Engineer: The target is the protein required for attachment to host cells, from Sphingomonadales: MILPHKTEICVADGRKLLLLVNEGDTKFPDLQVIREEEQELRPDRELSSDRPGRSFQSVGARRSSYEETDFKQLAEDRFAVEVTEILKKRALSGKTDRLVIIAPPATLGEMRKHYHKEVSGRIVGEIAKEATNLPPDAIAAMVAAA

The starting antibody Fv, numbered sequentially along each chain (H: heavy, L: light, target residues unprefixed), is: VH: QVQLQESGPGLVKPSETLSLTCTVSGFTVTYWYWHWVRQAPGKGLEWLGVIGIGGFTSYNTPFTSRLTISVDTSKNQFSLKLSSVTAADTAVYYCARFRVWYLSHWGQGTLVTVSS VL: EIVLTQSPDFQSVTPKEKVTITCRASQSVSTILHWYQQKPDQSPKLLIKHASTLESGIPSRFSGSGSGTDFTLTINSLEAEDAATYYCQQYYSFPLTFGQGTKLEIK

This is the structural model for those sequences.
């Protein structure tokens, strides 16, 4: 798909948001950062020895993977909702005309549950991939190939 | 609150393998991207490579045959191994944390000297 | 590989003066260029991200500008504590690259 001037790209996963705008054109993209967000949640902040009245064994002791997985999924689902709220605010303020979404399947599925109609009406494509850490040239190539 | 600390031997013999570990606190090493950068005495900064999600790695061209970056999730650490070292590999080695598209947190650095 | 060339390599400066450091990229890096300060025996410290965005906790006398291939770091009213080496760095494409550095000393 193509990236005309002022197309916005939302690159997200369960922990990170990168919102970009193409200040260039379709032939020569110029992706600039509008906003970046990351969830500073670490697994042990909510489940670790930092909590009053909880204790974990020595360094290297393994926590239950079940407890960590449940916590991560809830946090990732909540972050997906926060991403949709950011997109909603931009759409309602008239800043977004054309939007591409890039997110892994789980994040994309959760985001789809929460899109405001003004956001969904501006989405021109969705790419189900993890991409928040790729350099801009790789992100532009990914959209072009889609 | 994110803190990175390099550790490892300060002296390595020529032709041997340089091995360093970065210990991460205040943030989980899992599901993120982590970089190594070095600086030879009196010289500029040189990017070595990155490790991230799903075993993703990217190494700077001169190091592709000698460099391995790995993660130990149980210790919340990531590591560097540089094989077949020479005096040219003498440098301060830094670990650094990715943030969209810059390096937000750096370790304090550790000097590694390659000498007989 | 994208080569970043800084100018000048070295500058001796008087406190309270305006200092300008430039970084030229061998090809466009859009706005994905950052500035770091490194004092003797310290690790690099992020000053400016994405060409012009001041990192939290950095004094407002620092500013950055540019896009594409030509970038500028400006220090308005230099202070003695600003004596350091300054590096530009791009994250537009792997491999990541740094400029050769600009060393500022106080007269």
């Amino acid at each position: 798909m193509i990236l005309p001037h002022k197309t916005e790209i939302c690159v997200a996963d369960g922990r990170k948001l990168l919102l970009l705008v193409n200040e260039g054109d379709t032939k020569f993209p110029d992706l600039q950062v509008i906003r970046e967000e990351e969830q500073e949640l670490r697994p042990d902040r909510e489940l670790s020895s930092d909590r009053p009245g909880r204790s974990f064994q020595s360094v290297g002791a393994r926590r239950s993977s079940y407890e960590e997985t449940d916590f991560k999924q809830l946090a990732e689902d909540r972050f997906a909702v926060e991403v949709t709220e950011i997109l909603k605010k931009r759409a309602l303020s008239g800043k977004t005309d054309r939007l591409v979404i890039i997110a892994p399947p789980a994040t994309l599925g959760e985001m789809r549950k929460h899109y405001h109609k003004e956001v969904s009406g501006r989405i021109v494509g969705e790419i189900a991939k993890e991409a928040t850490n790729l350099p801009p040239d790789a992100i532009a190539a990914m959209v072009a190939a889609a | 609150q994110v803190q990175l600390q390099e550790s490892g031997p300060g002296l390595v013999k020529p032709s041997e393998t340089l091995s360093l570990t970065c210990t991460v606190s205040g943030f989980t090493v899992t599901y993120w991207y982590w970089h190594w950068v070095r600086q030879a005495p009196g010289k500029g900064l040189e990017w070595l490579g990155v490790i991230g999600i799903g075993g993703f790695t990217s190494y700077n061209t001169p190091f592709t045959s000698r460099l391995t970056i790995s993660v130990d999730t149980s210790k919340n650490q990531f590591s560097l191994k540089l094989s077949s070292v020479t005096a040219a590999d003498t440098a301060v080695y830094y670990c650094a944390r990715f943030r969209v598209w810059y390096l937000s947190h750096w370790g304090q650095g550790t000097l590694v000297t390659v000498s007989s | 590989e994208i080569v970043l060339t800084q100018s000048p390599d070295f500058q001796s400066v008087t406190p309270k003066e305006k200092v300008t450091i430039t970084c030229r990229a061998s090809q466009s890096v859009s706005t994905i260029l950052h500035w770091y300060q490194q004092k003797p025996d310290q690790s690099p410290k992020l000053l400016i991200k994405h060409a012009s965005t001041l990192e939290s906790g950095i004094p407002s006398r620092f500013s950055g500008s540019g896009s594409g291939t030509d970038f500028t770091l400006t220090i308005n009213s230099l202070e003695a504590e600003d004596a350091a080496t300054y590096y530009c760095q791009q994250y537009y494409s792997f491999p990541l690259t740094f400029g050769q550095g600009t060393k500022l000393e106080i007269k």

Analyst: All structures and binding outcomes here are predictions, with no experiments behind them.

Engineer: Is L:Y92H predicted to bind better than the start, worse, or the same?

Analyst: Worse. In CDR-L3, L:Y92 rests against P136 and D137 and shares a backbone hydrogen bond with D137. The histidine variant cannot be placed reliably, so contacts cannot explain the drop.

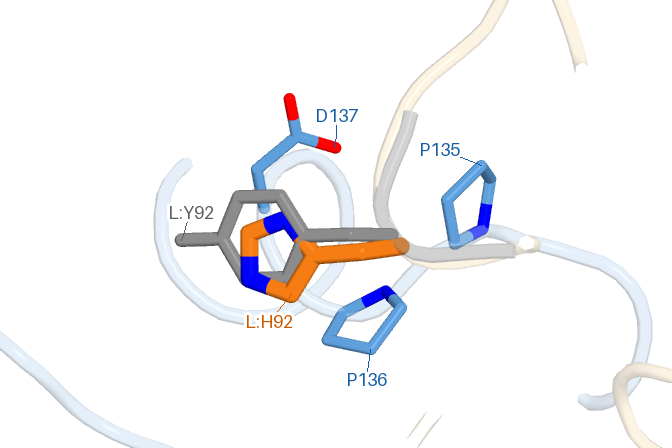
L:Y92H beside P135, P136 and D137, with the old side chain gray, the new one orange and target residues blue. In every panel, a dashed line is a polar contact in that particular model; the description keeps to bonds found in a majority of the models.

Engineer: What's the predicted effect of L:Y91H on binding?

Analyst: Strongly negative. This neighboring tyrosine lies against P135, and aromatic rings generally pair well with proline. The variant's pose is again too uncertain to show what histidine does.

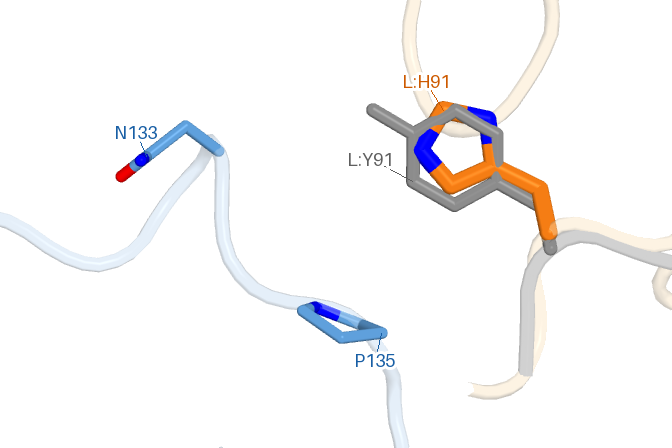
L:Y91H with target residues N133 and P135.

Engineer: Is H:Y31G expected to be tolerated without loss of affinity?

Analyst: Yes, and predicted affinity even improves greatly. The CDR-H1 tyrosine touches K72, whereas glycine hydrogen-bonds to K16 through its backbone. Shedding the bulky ring may let the loop settle against the target. This becomes the best design so far.

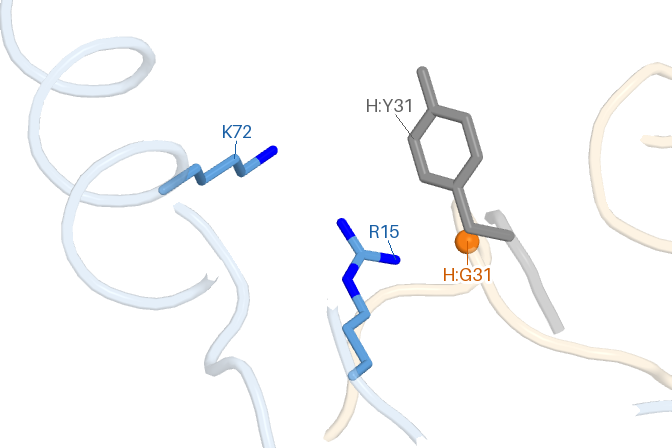
H:Y31G with target residues R15 and K72.

Engineer: On that background, is H:T30S+H:R99S predicted to strengthen or weaken binding?

Analyst: To strengthen it, so both substitutions carry forward. H:S30 keeps the backbone hydrogen bond to R15. In CDR-H3, H:S99 trades arginine's packing and salt bridge with E38 for a hydrogen bond, while H:F98 and H:V100 gain contact with K16. The smaller residue may ease crowding, but neither substitution is tested alone.

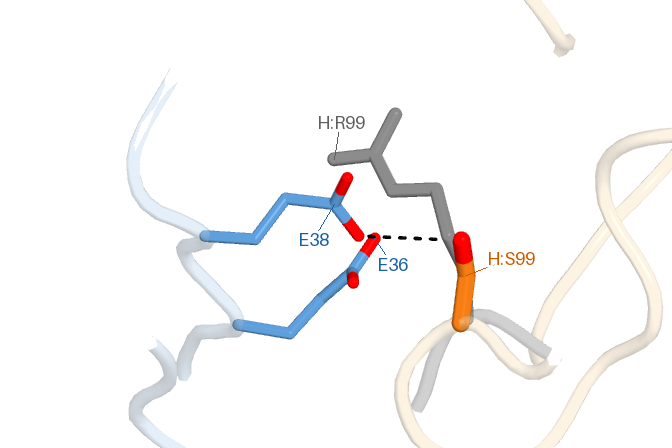
H:R99S with target residues E36 and E38.

Engineer: Is H:Y33N better, worse or the same in predicted binding, compared with the best design so far?

Analyst: Far worse. This CDR-H1 tyrosine contacts K16 and N133 and hydrogen-bonds to E130 and N133. Asparagine keeps only the packing against N133, probably because it is too short to span the site. H:F56 also loses L134, and H:F98 and H:V100 lose K16.

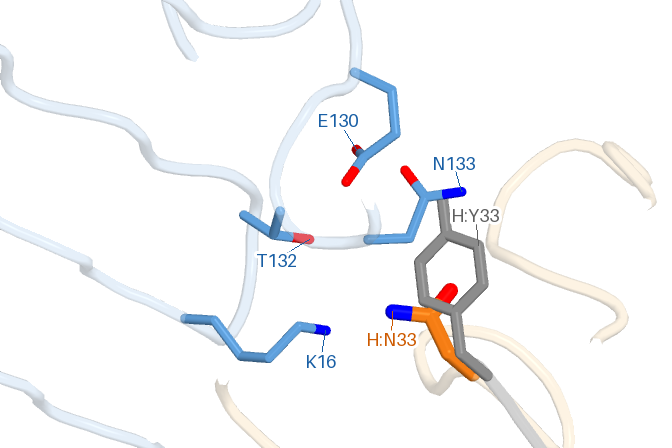
H:Y33N with target residues K16, E130, T132 and N133.

Engineer: What effect is H:I53G+H:F56W expected to have on binding?

Analyst: A negative one. In CDR-H2, glycine gives up most of isoleucine's contact with E130, while tryptophan covers N133 and L134 as phenylalanine does. H:T28 gains a backbone hydrogen bond to R15, and H:Y33 shifts a hydrogen bond from N133 to T132. The L:S30 bond to the target's L31 backbone and the L:K49 salt bridge with E36 disappear. Either substitution could be responsible.

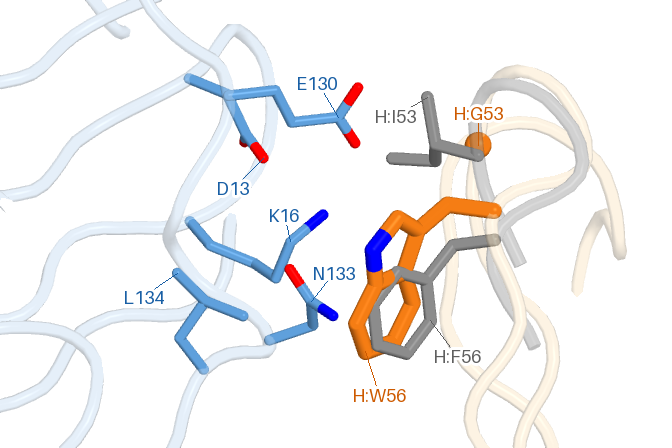
H:I53G+H:F56W with target residues D13, K16, E130, N133 and L134.

Engineer: Does L:Y91I preserve predicted affinity?

Analyst: No, much is lost. In the best design so far, L:Y91 both contacts P135 and hydrogen-bonds to the N133 backbone. Isoleucine only grazes P135 and P136. Although L:H50 gains a hydrogen bond to E36, H:Y33 loses K16 and E130, and H:F56 loses L134. Since histidine also fares badly, the site seems to need tyrosine's full ring and hydroxyl.

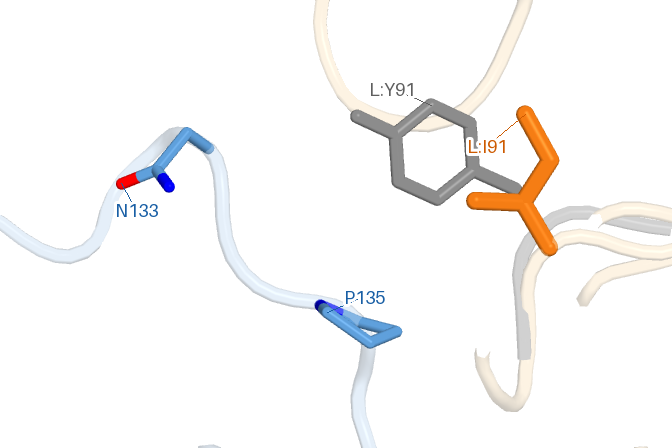
L:Y91I with target residues N133 and P135.

Engineer: Does L:Y92I strengthen or weaken modelled binding?

Analyst: It weakens it sharply. Isoleucine retains the P136 contact and the backbone bond to D137, but no longer packs against D137. L:S93 loses its hydrogen bond to that aspartate, and H:V100 loses K16. Tyrosine's broad ring may support this patch in a way neither isoleucine nor histidine can.

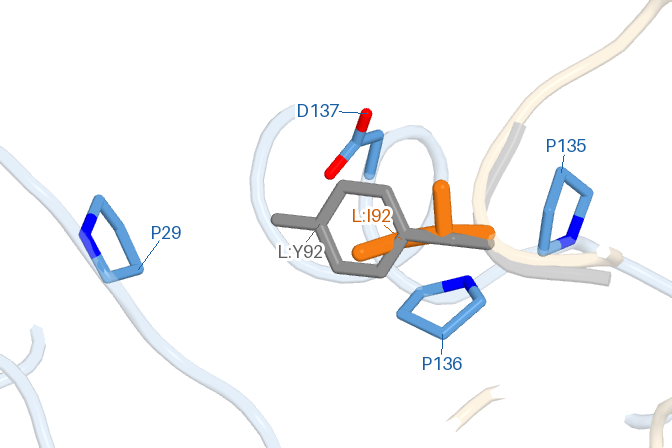
L:Y92I with target residues P29, P135, P136 and D137.

Engineer: How does H:Y33K compare with the best design so far?

Analyst: Its predicted binding is far worse. Lysine reaches T132 and N133 and hydrogen-bonds to the T132 backbone, but lacks tyrosine's K16 contact and bonds to E130 and N133. H:F98 loses K16, L:K49 its bridge to E36, and L:Y91 its bond to N133. Length alone apparently cannot replace a rigid ring with a polar tip.

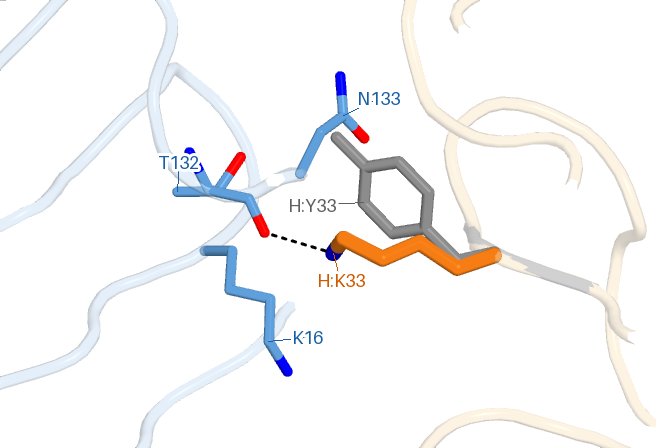
H:Y33K with target residues K16, T132 and N133, the old binder superimposed on the new pose.

Engineer: What's the computed effect of H:W32Y+H:I53L on binding?

Analyst: Strongly negative. In CDR-H1, H:W32 lies against R15, K16 and E38. Tyrosine keeps only R15 among these, adding hydrogen bonds to the backbones of Q39 and L41, and H:Y33 loses K16. Leucine touches E130 as isoleucine does. The contacts point toward the missing tryptophan, though the pairing leaves that unproven.

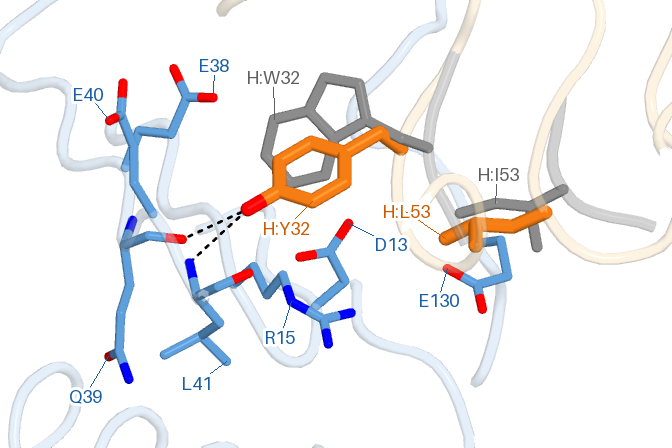
H:W32Y+H:I53L with target residues D13, R15, E38, Q39, E40, L41 and E130.

Engineer: Is H:F98P tolerated without loss of predicted affinity?

Analyst: No, it falls. The CDR-H3 phenylalanine sits against K16 and N133, while proline makes no lasting target contact. H:Y33 also loses its K16 contact and N133 hydrogen bond, suggesting that the phenylalanine helps position it.

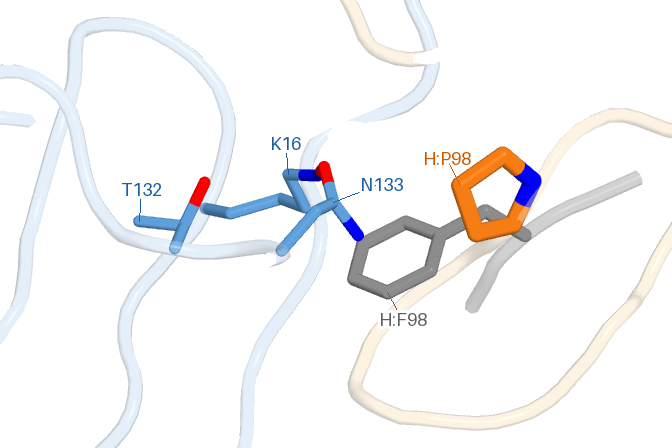
H:F98P with target residues K16, T132 and N133.

Engineer: Is H:Y102R predicted to strengthen or weaken binding?

Analyst: To strengthen it. This CDR-H3 tyrosine only brushes E36, whereas arginine forms a salt bridge with it. L:H50 also gains a hydrogen bond to E36, though H:V100 loses K16. A long, positive side chain seems to suit this acidic spot, and the substitution joins the best design so far.

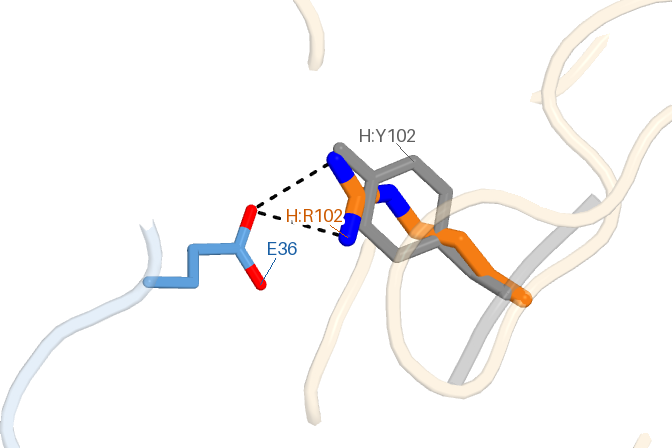
H:Y102R with target residue E36.

Engineer: Against that design, is H:F98Q expected to bind better, worse or the same?

Analyst: Worse. Phenylalanine here contacts K16, T132 and N133, while glutamine scarcely reaches the latter two. Together with the proline result, this suggests that a broad, flat side chain matters even among polar neighbors.

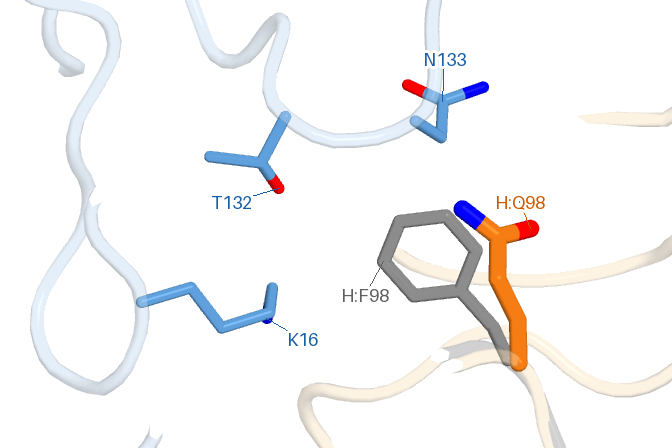
H:F98Q with target residues K16, T132 and N133.

Engineer: With H:R102 in place, what's the effect of H:Y33N?

Analyst: Negative for predicted binding. Asparagine hardly meets N133, and tyrosine's hydrogen bonds and K16 contact vanish. H:F56 loses L134, H:F98 loses K16 and H:W101 loses P135, so the tyrosine again appears to support the surrounding interface.

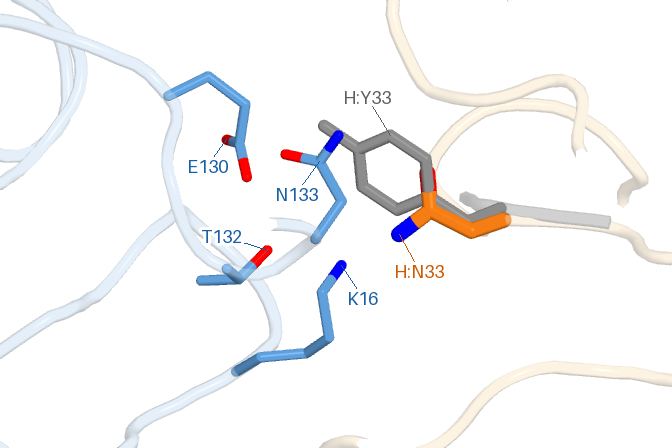
H:Y33N with target residues K16, E130, T132 and N133.

Engineer: Is H:T28W+H:G31R expected to preserve affinity?

Analyst: No, the predicted loss is large. In CDR-H1, H:T28 skims R15 and R42, and H:G31 skims R15 and K16. Tryptophan instead contacts L47 and K72, while arginine forms a salt bridge with E76 but presses against the positive R15 and K72. H:F27 gains L41, but H:S30 loses its bond to R15 and H:Y33 loses K16. Repulsion and crowding are plausible causes, though the substitutions cannot be separated.

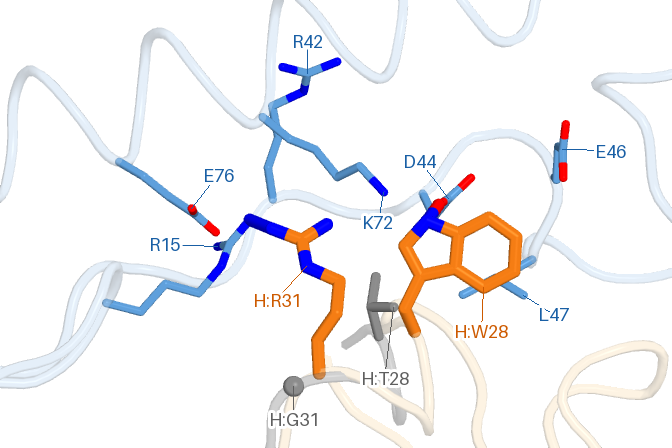
H:T28W+H:G31R with target residues R15, R42, D44, E46, L47, K72 and E76.

Engineer: Does H:F27H strengthen or weaken predicted binding?

Analyst: Neither; it stays about the same, and the substitution is not kept. The CDR-H1 phenylalanine leans on R15 and E40, while histidine finds no stable contact, so that packing probably contributes little.

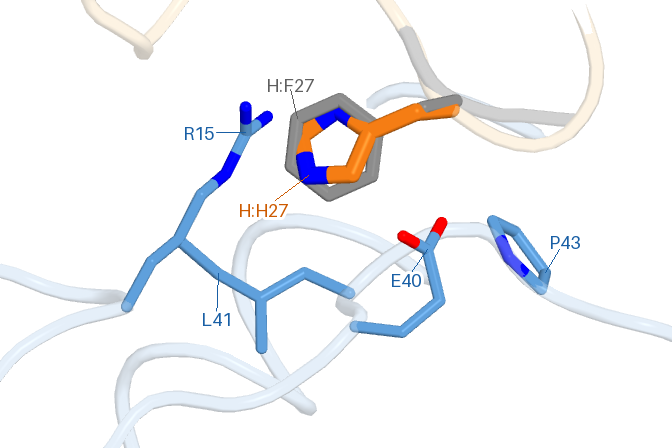
H:F27H with target residues R15, E40, L41 and P43.

Engineer: Which design is best overall?

Analyst: The one carrying H:T30S+H:Y31G+H:R99S+H:Y102R. It is predicted to bind far better than the start, with a confidently modelled interface: VH: QVQLQESGPGLVKPSETLSLTCTVSGFTVSGWYWHWVRQAPGKGLEWLGVIGIGGFTSYNTPFTSRLTISVDTSKNQFSLKLSSVTAADTAVYYCARFSVWRLSHWGQGTLVTVSS VL: EIVLTQSPDFQSVTPKEKVTITCRASQSVSTILHWYQQKPDQSPKLLIKHASTLESGIPSRFSGSGSGTDFTLTINSLEAEDAATYYCQQYYSFPLTFGQGTKLEIK

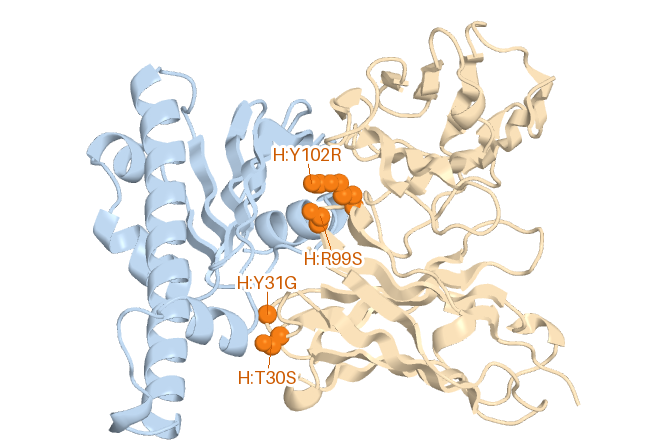
The final complex, with the target pale blue, the binder pale orange and side chains that differ from the start as orange spheres.

Engineer: What does this target want from a binder?

Analyst: The predictions favor aromatic side chains along the stretch from E130 to D137: tyrosines at H:33 and L:91 that both pack and hydrogen-bond, tyrosine at L:92, and phenylalanine at H:98. H:W101 covers a hydrophobic patch of L18, L20, V33, P135, P136 and I139, though no variant tests it.

At the acidic pair, they favor arginine at H:102 joining L:K49 on E36, while E38 is served by H:R97 and a small polar H:S99, the latter judged only alongside H:S30. Near R15 and K16, they favor glycine at H:31. Paired substitutions also suggest keeping H:W32 there and H:I53 beside E130.

They argue against bulk at H:31, probably against positive charge there too, and against swapping the central aromatics for smaller or more flexible side chains, even when a replacement makes a new hydrogen bond.